# Comparing minibinder variants against an ABM domain-containing protein

The target is an ABM domain-containing protein from Alphaproteobacteria.

Target sequence: MTRPQTDGYVVVVEFLVRGDLLNQFREAMMENAATSLRDEPGCSVFDVCQDSEQPERIHLYEVYGSRADFDFHLKSAHFLSFNEASQPWVLEKKVQTFERIAAPSGGH

Starting binder sequence: NLIEDVFNKLEELEEAVEAFAGRSGDRRKIRMLRRMAREYKKLAETIVRKRNNTSSEEEKAMYEERLRTVLSVVSDLIENIRAQ

None of these binders has been made or assayed, so all structures and binding effects are predictions.

## 1. R35N

R35, on the binder's second helix, forms a salt bridge with target D39. Replacing it with asparagine is predicted to be deleterious, and the starting design remains the baseline. The mutant cannot be placed reliably on the target. Asparagine is shorter and uncharged, so losing the ion pair is a likely cause.

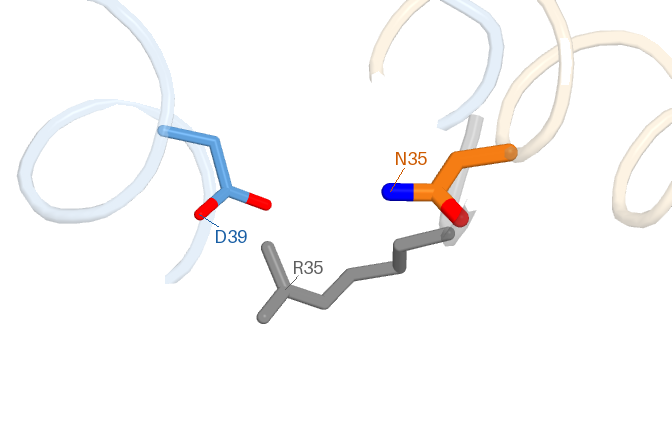
Binder substitution R35N beside target D39, with the old side chain in gray, the new one in orange and target residues in blue. These views use one predicted model apiece and draw its polar contacts as dashes; the discussion ignores those that don't recur across predictions.

## 2. K50S

Further along helix 2, binder K50 makes a salt bridge with target E84 and a hydrogen bond to its backbone. With serine here, computed binding goes down. No trustworthy bound arrangement emerges, probably because serine has neither the charge nor the reach to engage that glutamate as lysine does.

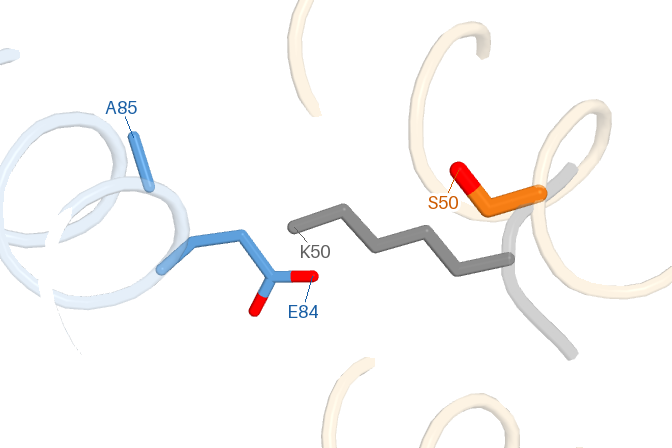
Binder substitution K50S with target E84 and A85.

## 3. K50L

This mutant puts leucine in place of the same lysine, the partner of target E84. The substitution is predicted to be damaging, and the binding geometry is uncertain. Since a small polar residue and a larger hydrophobic one both fall short, the charged amino group seems to be what matters.

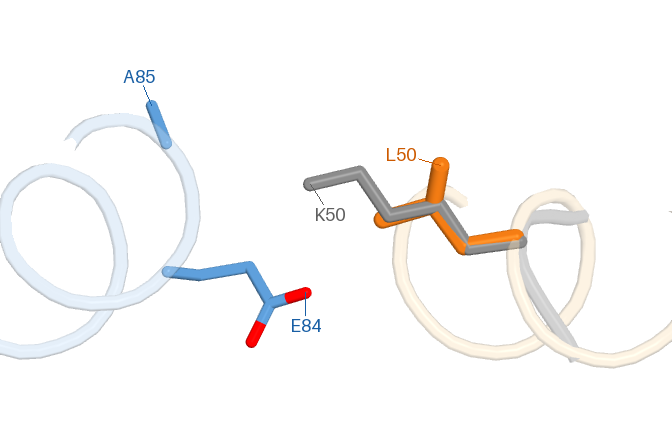
K50L overlaid on the baseline pose, with target E84 and A85.

## 4. R35Y/D76M

Tyrosine replaces the arginine that pairs with target D39, while methionine replaces binder D76, a helix 3 residue that only grazes target K75. Together they lower computed binding, leaving no dependable model of the complex. Losing the salt bridge could be enough, as R35N suggests, but the two effects cannot be separated.

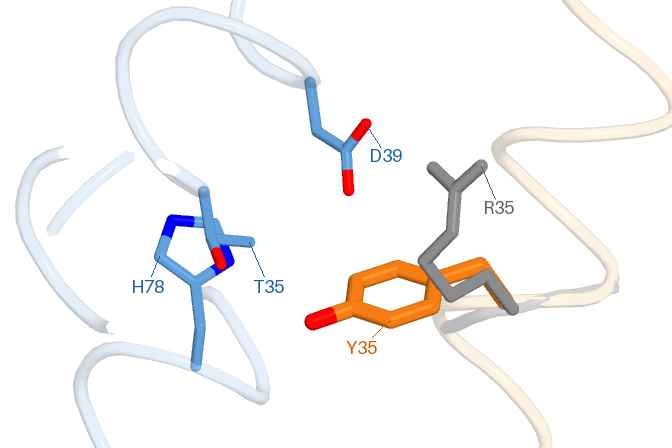
R35Y superimposed on the baseline pose, near target T35, D39 and H78.

## 5. L43I

Binder L43, on helix 2, rests against L80 and E84 of a target helix. Exchanging it for its isomer isoleucine is predicted to be deleterious. The new contacts are too uncertain to read. Hydrophobicity hardly changes, so shape is the likely issue: isoleucine branches closer to the backbone and may fit this surface less well.

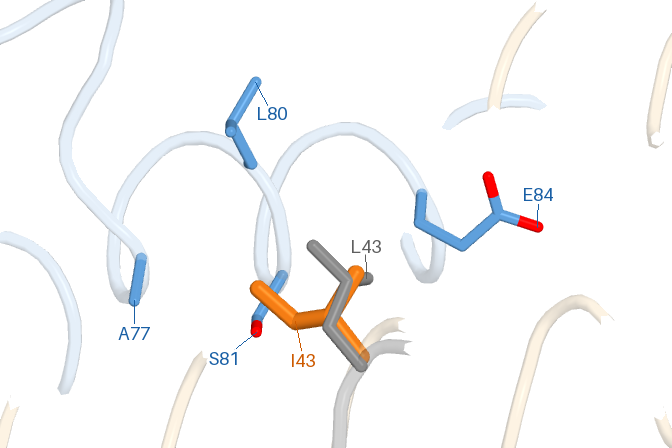
L43I laid onto the baseline pose, with target A77, L80, S81 and E84.

## 6. Y40F

Y40, on binder helix 2, lies against target S76 and A77 and hydrogen-bonds to the backbone of target K75. Phenylalanine keeps the ring and removes the hydroxyl. Computed binding goes up sharply, and Y40F enters the baseline.

F40 packs against target A77, with the hydrogen bond gone. The contacts alone do not explain so large a gain. One possibility is that the hydroxyl costs more to strip of water than its bond repays, making a purely nonpolar ring the better match.

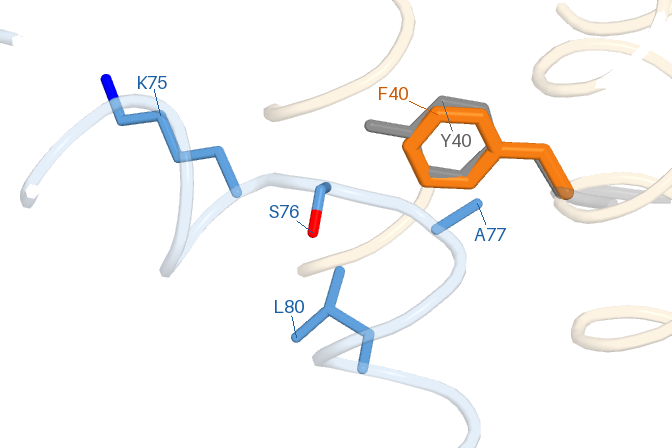
Binder substitution Y40F among target K75, S76, A77 and L80.

## 7. M32R

Binder M32, early in helix 2, leans on target D39. Arginine in its place is predicted to be neutral, so the baseline keeps methionine. R32 packs against the same aspartate without forming a salt bridge. Its long aliphatic stem may simply stand in for methionine.

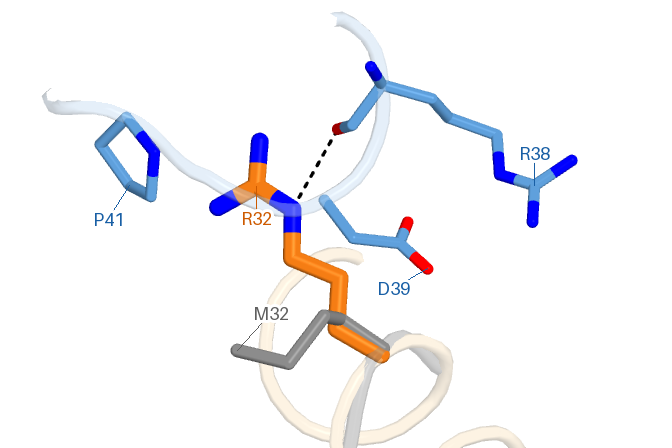
Binder substitution M32R near target R38, D39 and P41.

## 8. F40D/V73E

Acidic residues replace binder F40, which contacts target A77, and binder V73, which sits on helix 3 against target K75. The pair is predicted to be severely damaging, and the binder finds no convincing placement. Burying carboxylates where nonpolar side chains used to pack is probably costly, although this mutant cannot show how much each contributes.

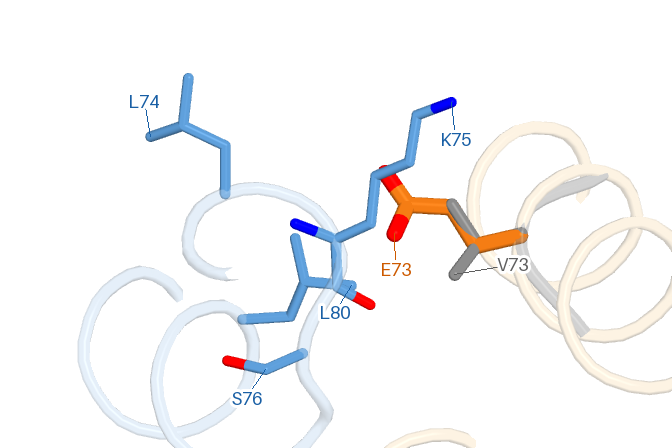
V73E from the double mutant, overlaid on the baseline pose with target L74, K75, S76 and L80.

## 9. R82K

Near the end of helix 3, binder R82 has no persistent contact with the target. Lysine is predicted to be tolerated, with essentially no change, and is not carried forward. K82 likewise finds no regular partner, as one would expect of a charge-preserving swap outside the interface.

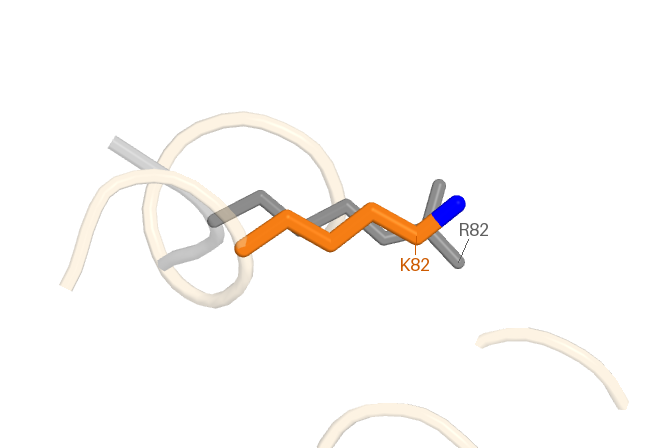
Binder substitution R82K, with no target residue near enough to draw.

## 10. Y63K

Lysine replaces Y63, a residue on binder helix 3 that just brushes target E84. Computed binding stays about level, and the baseline is unchanged. K63 does gain a salt bridge to target E84 and a hydrogen bond to target Q87. Binder R66 already engages both, which may be why another partner adds so little.

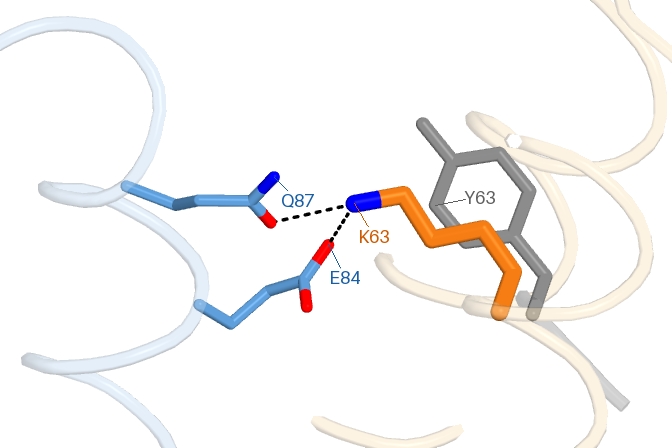
Binder substitution Y63K with target E84 and Q87.

## 11. V73E

Here glutamate alone replaces the binder valine that packs against target K75, with F40 left in place. Computed binding drops steeply, and the bound orientation is unresolved. A nearby lysine evidently does not guarantee a useful salt bridge. The site seems to prefer nonpolar packing, perhaps along the lysine's hydrocarbon stem.

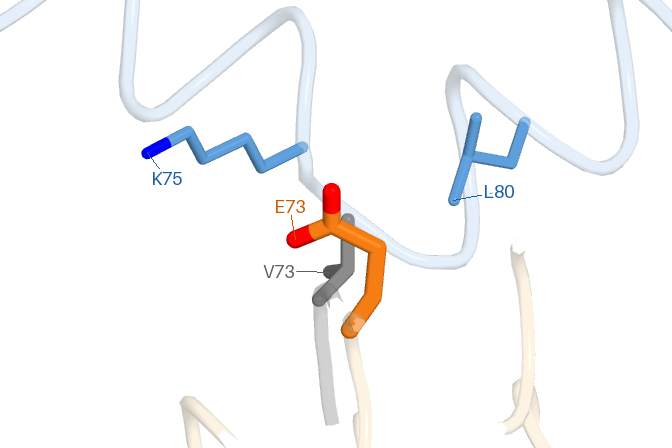
Binder substitution V73E beside target K75 and L80.

## 12. L43H

Histidine takes the place of the binder leucine that lies against target L80 and E84. The substitution is predicted to be deleterious.

H43 touches target S81 and hydrogen-bonds to target E84, but no longer packs against target L80. Elsewhere, binder M32 and M36 gain contacts with target P41 and F72 respectively, and binder R66 bonds to the backbone of target E84. Meanwhile binder R35 loses its packing against target R38, and target E84 loses both its contact with binder I47 and its salt bridge with binder K50. The polar ring appears to shift the interface into a less favorable arrangement.

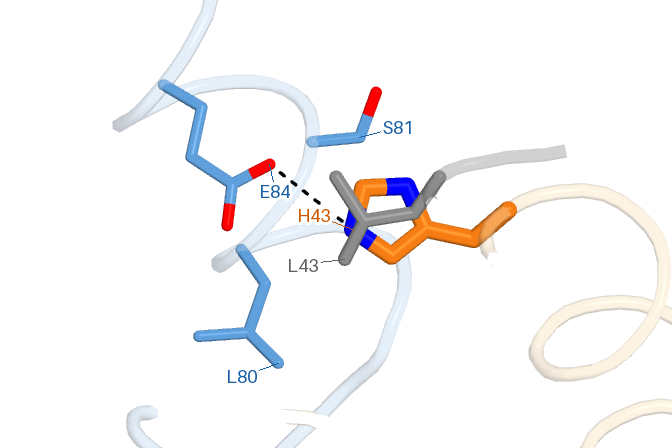
Binder substitution L43H with target L80, S81 and E84.

## 13. V73A/D76Y

Both substitutions lie on binder helix 3, where V73 packs against target K75 and D76 only skims it. The combination is predicted to be beneficial, and both join Y40F in the baseline.

A73 keeps the contact with target K75, while Y76 lies against target F72 and K75. Binder L43 also gains target S81, and binder T69 reaches target L80. The tyrosine plausibly supplies a broad packing surface while alanine lets the helix settle close, but neither is tried alone, so the credit belongs to the pair.

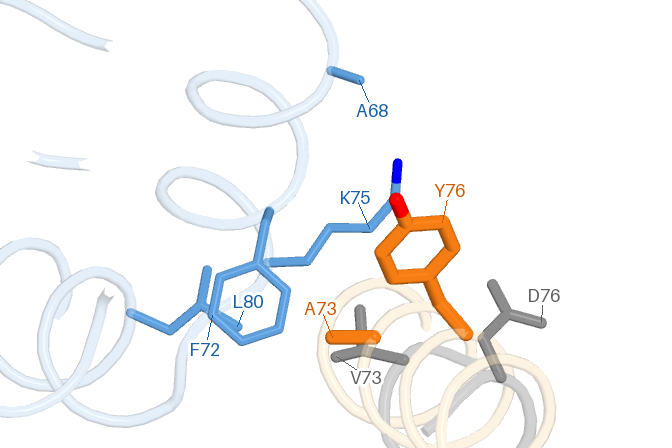
Binder substitutions V73A/D76Y with target A68, F72, K75 and L80.

## 14. F40E

In the current baseline, binder F40 rests on target S76 and A77. Glutamate here is predicted to be highly deleterious, and no well-defined complex results. The likely penalty is losing the ring while forcing a charge into a packed site, consistent with phenylalanine outranking the more polar tyrosine.

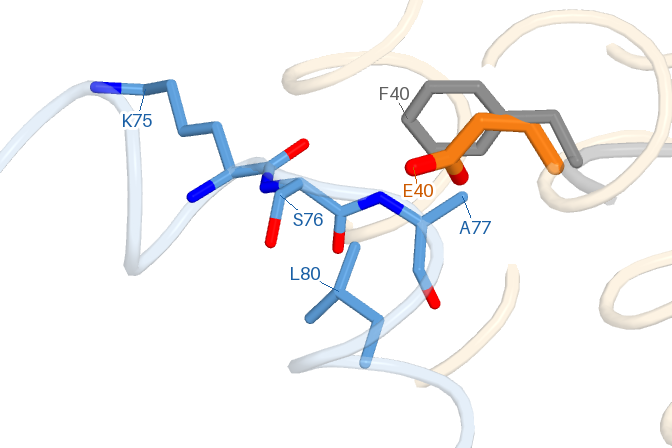
F40E superimposed on the baseline pose, with target K75, S76, A77 and L80.

## 15. M32Q

Glutamine, similar in length but polar, replaces the binder methionine that contacts target D39. Computed binding falls a long way. Yet Q32 still packs against that aspartate and adds a hydrogen bond to its backbone, so the contacts do not account for the loss. Polarity alone is a poor explanation too, since arginine is tolerated on an earlier baseline.

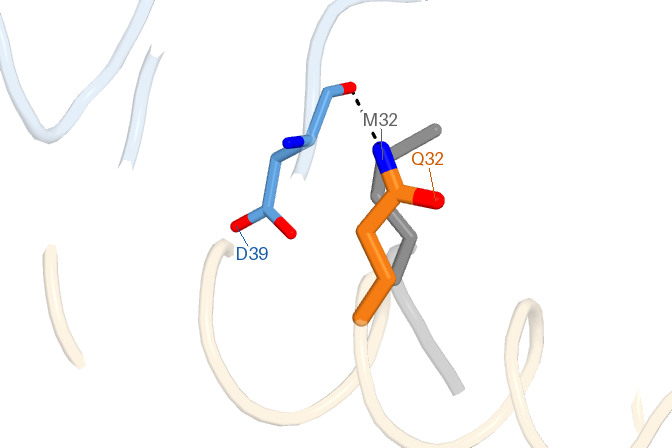
Binder substitution M32Q next to target D39.

## 16. L77Q

Binder L77, on helix 3, makes only glancing contact with target F72. Changing it to glutamine is predicted to be advantageous, and this mutant becomes the baseline.

Q77 hydrogen-bonds to the backbone of target K75. On helix 2, binder E39 now packs against target A77 and S81 and hydrogen-bonds to the serine. Binder R35, F40 and T69 give up packing against target R38, S76 and L80 respectively. The gain may come from turning an underused leucine into a backbone anchor, from the accompanying rearrangement, or from both.

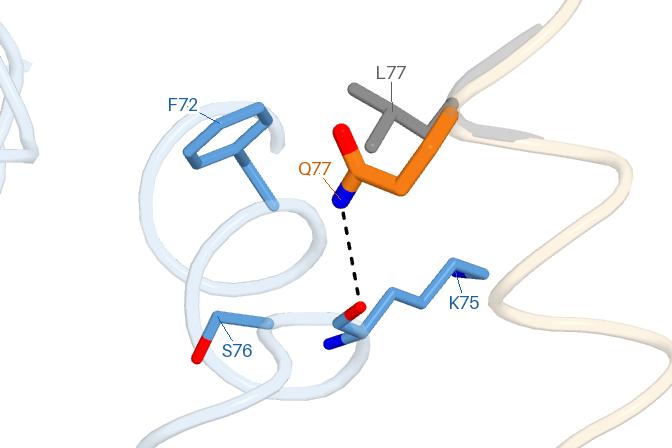
Binder substitution L77Q with target F72, K75 and S76.

## 17. I47Y

Tyrosine replaces I47, which sits on binder helix 2 against target E84. The substitution is predicted to be strongly damaging. Despite its size, Y47 only grazes target L80, S81 and E84. Binder E39 loses its contacts with target A77 and S81, while binder M32, F40 and T69 pick up target P41, S76 and L80 respectively. The ring probably fits poorly and displaces the helix.

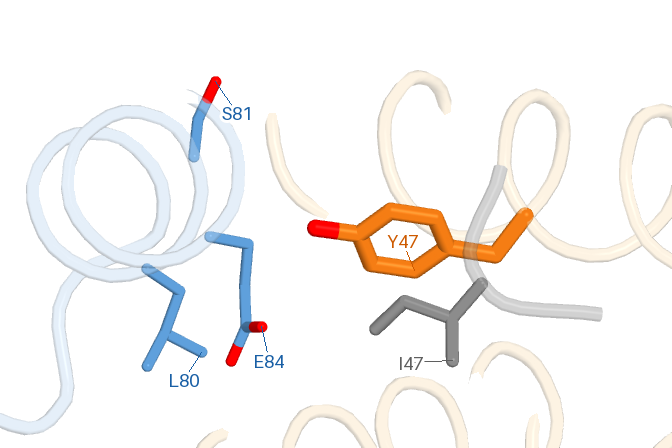
Binder substitution I47Y near target L80, S81 and E84.

## 18. M32H/A73W

Histidine replaces binder M32, next to target D39, and tryptophan replaces binder A73, next to target K75. Computed binding goes down dramatically, with no reliable docking geometry. Tryptophan may be too bulky for a site that accepts valine and alanine. However, M32Q shows that binder position 32 is also sensitive, so either substitution could be responsible.

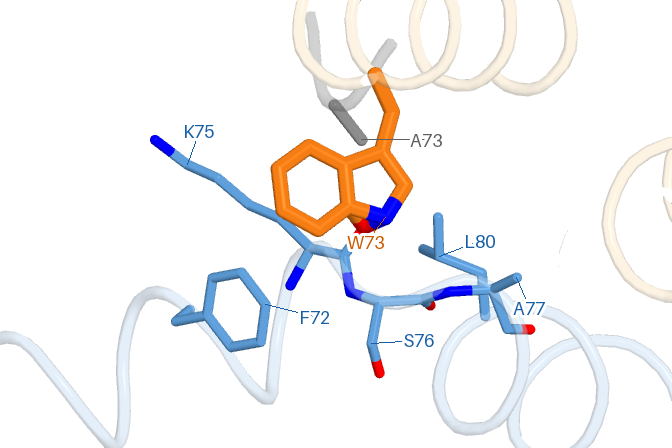
Binder substitution A73W among target F72, K75, S76, A77 and L80.

## What this target wants from a binder

The best design overall is mutant 16, which carries Y40F/V73A/D76Y/L77Q and is predicted to bind far better than the start, with a confidently modelled interface.

Final sequence: NLIEDVFNKLEELEEAVEAFAGRSGDRRKIRMLRRMAREFKKLAETIVRKRNNTSSEEEKAMYEERLRTVLSAVSYQIENIRAQ

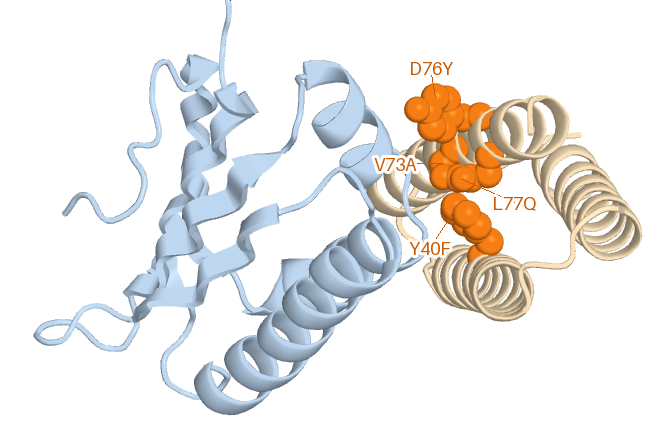
The whole final complex, with the target in pale blue, the binder in pale orange and side chains that differ from the start as orange spheres.

The predictions favor a closely fitted nonpolar strip on binder helix 2: F40 against target A77, L43 against target L80, S81 and E84, and I47 against target E84. Long, positively charged side chains flank it, with binder R35 pairing with target D39, and binder K50 and R66 with target E84. Binder M32 is worth keeping against target D39. Binder R28 and E39 add hydrogen bonds to the backbone of target R38 and to target S81 respectively, though they, like R66, are never varied.

On helix 3, the favored pattern around target F72 and K75 is a small nonpolar residue at binder position 73 together with tyrosine at 76, plus glutamine at 77 to reach the target backbone.

The predictions argue against acidic residues at binder positions 40 and 73, removing the positive charge at 35 or 50, isoleucine or histidine at 43, tyrosine at 47 and glutamine at 32. An extra hydrogen bond or salt bridge does not by itself raise computed binding, so judge each one together with the packing around it.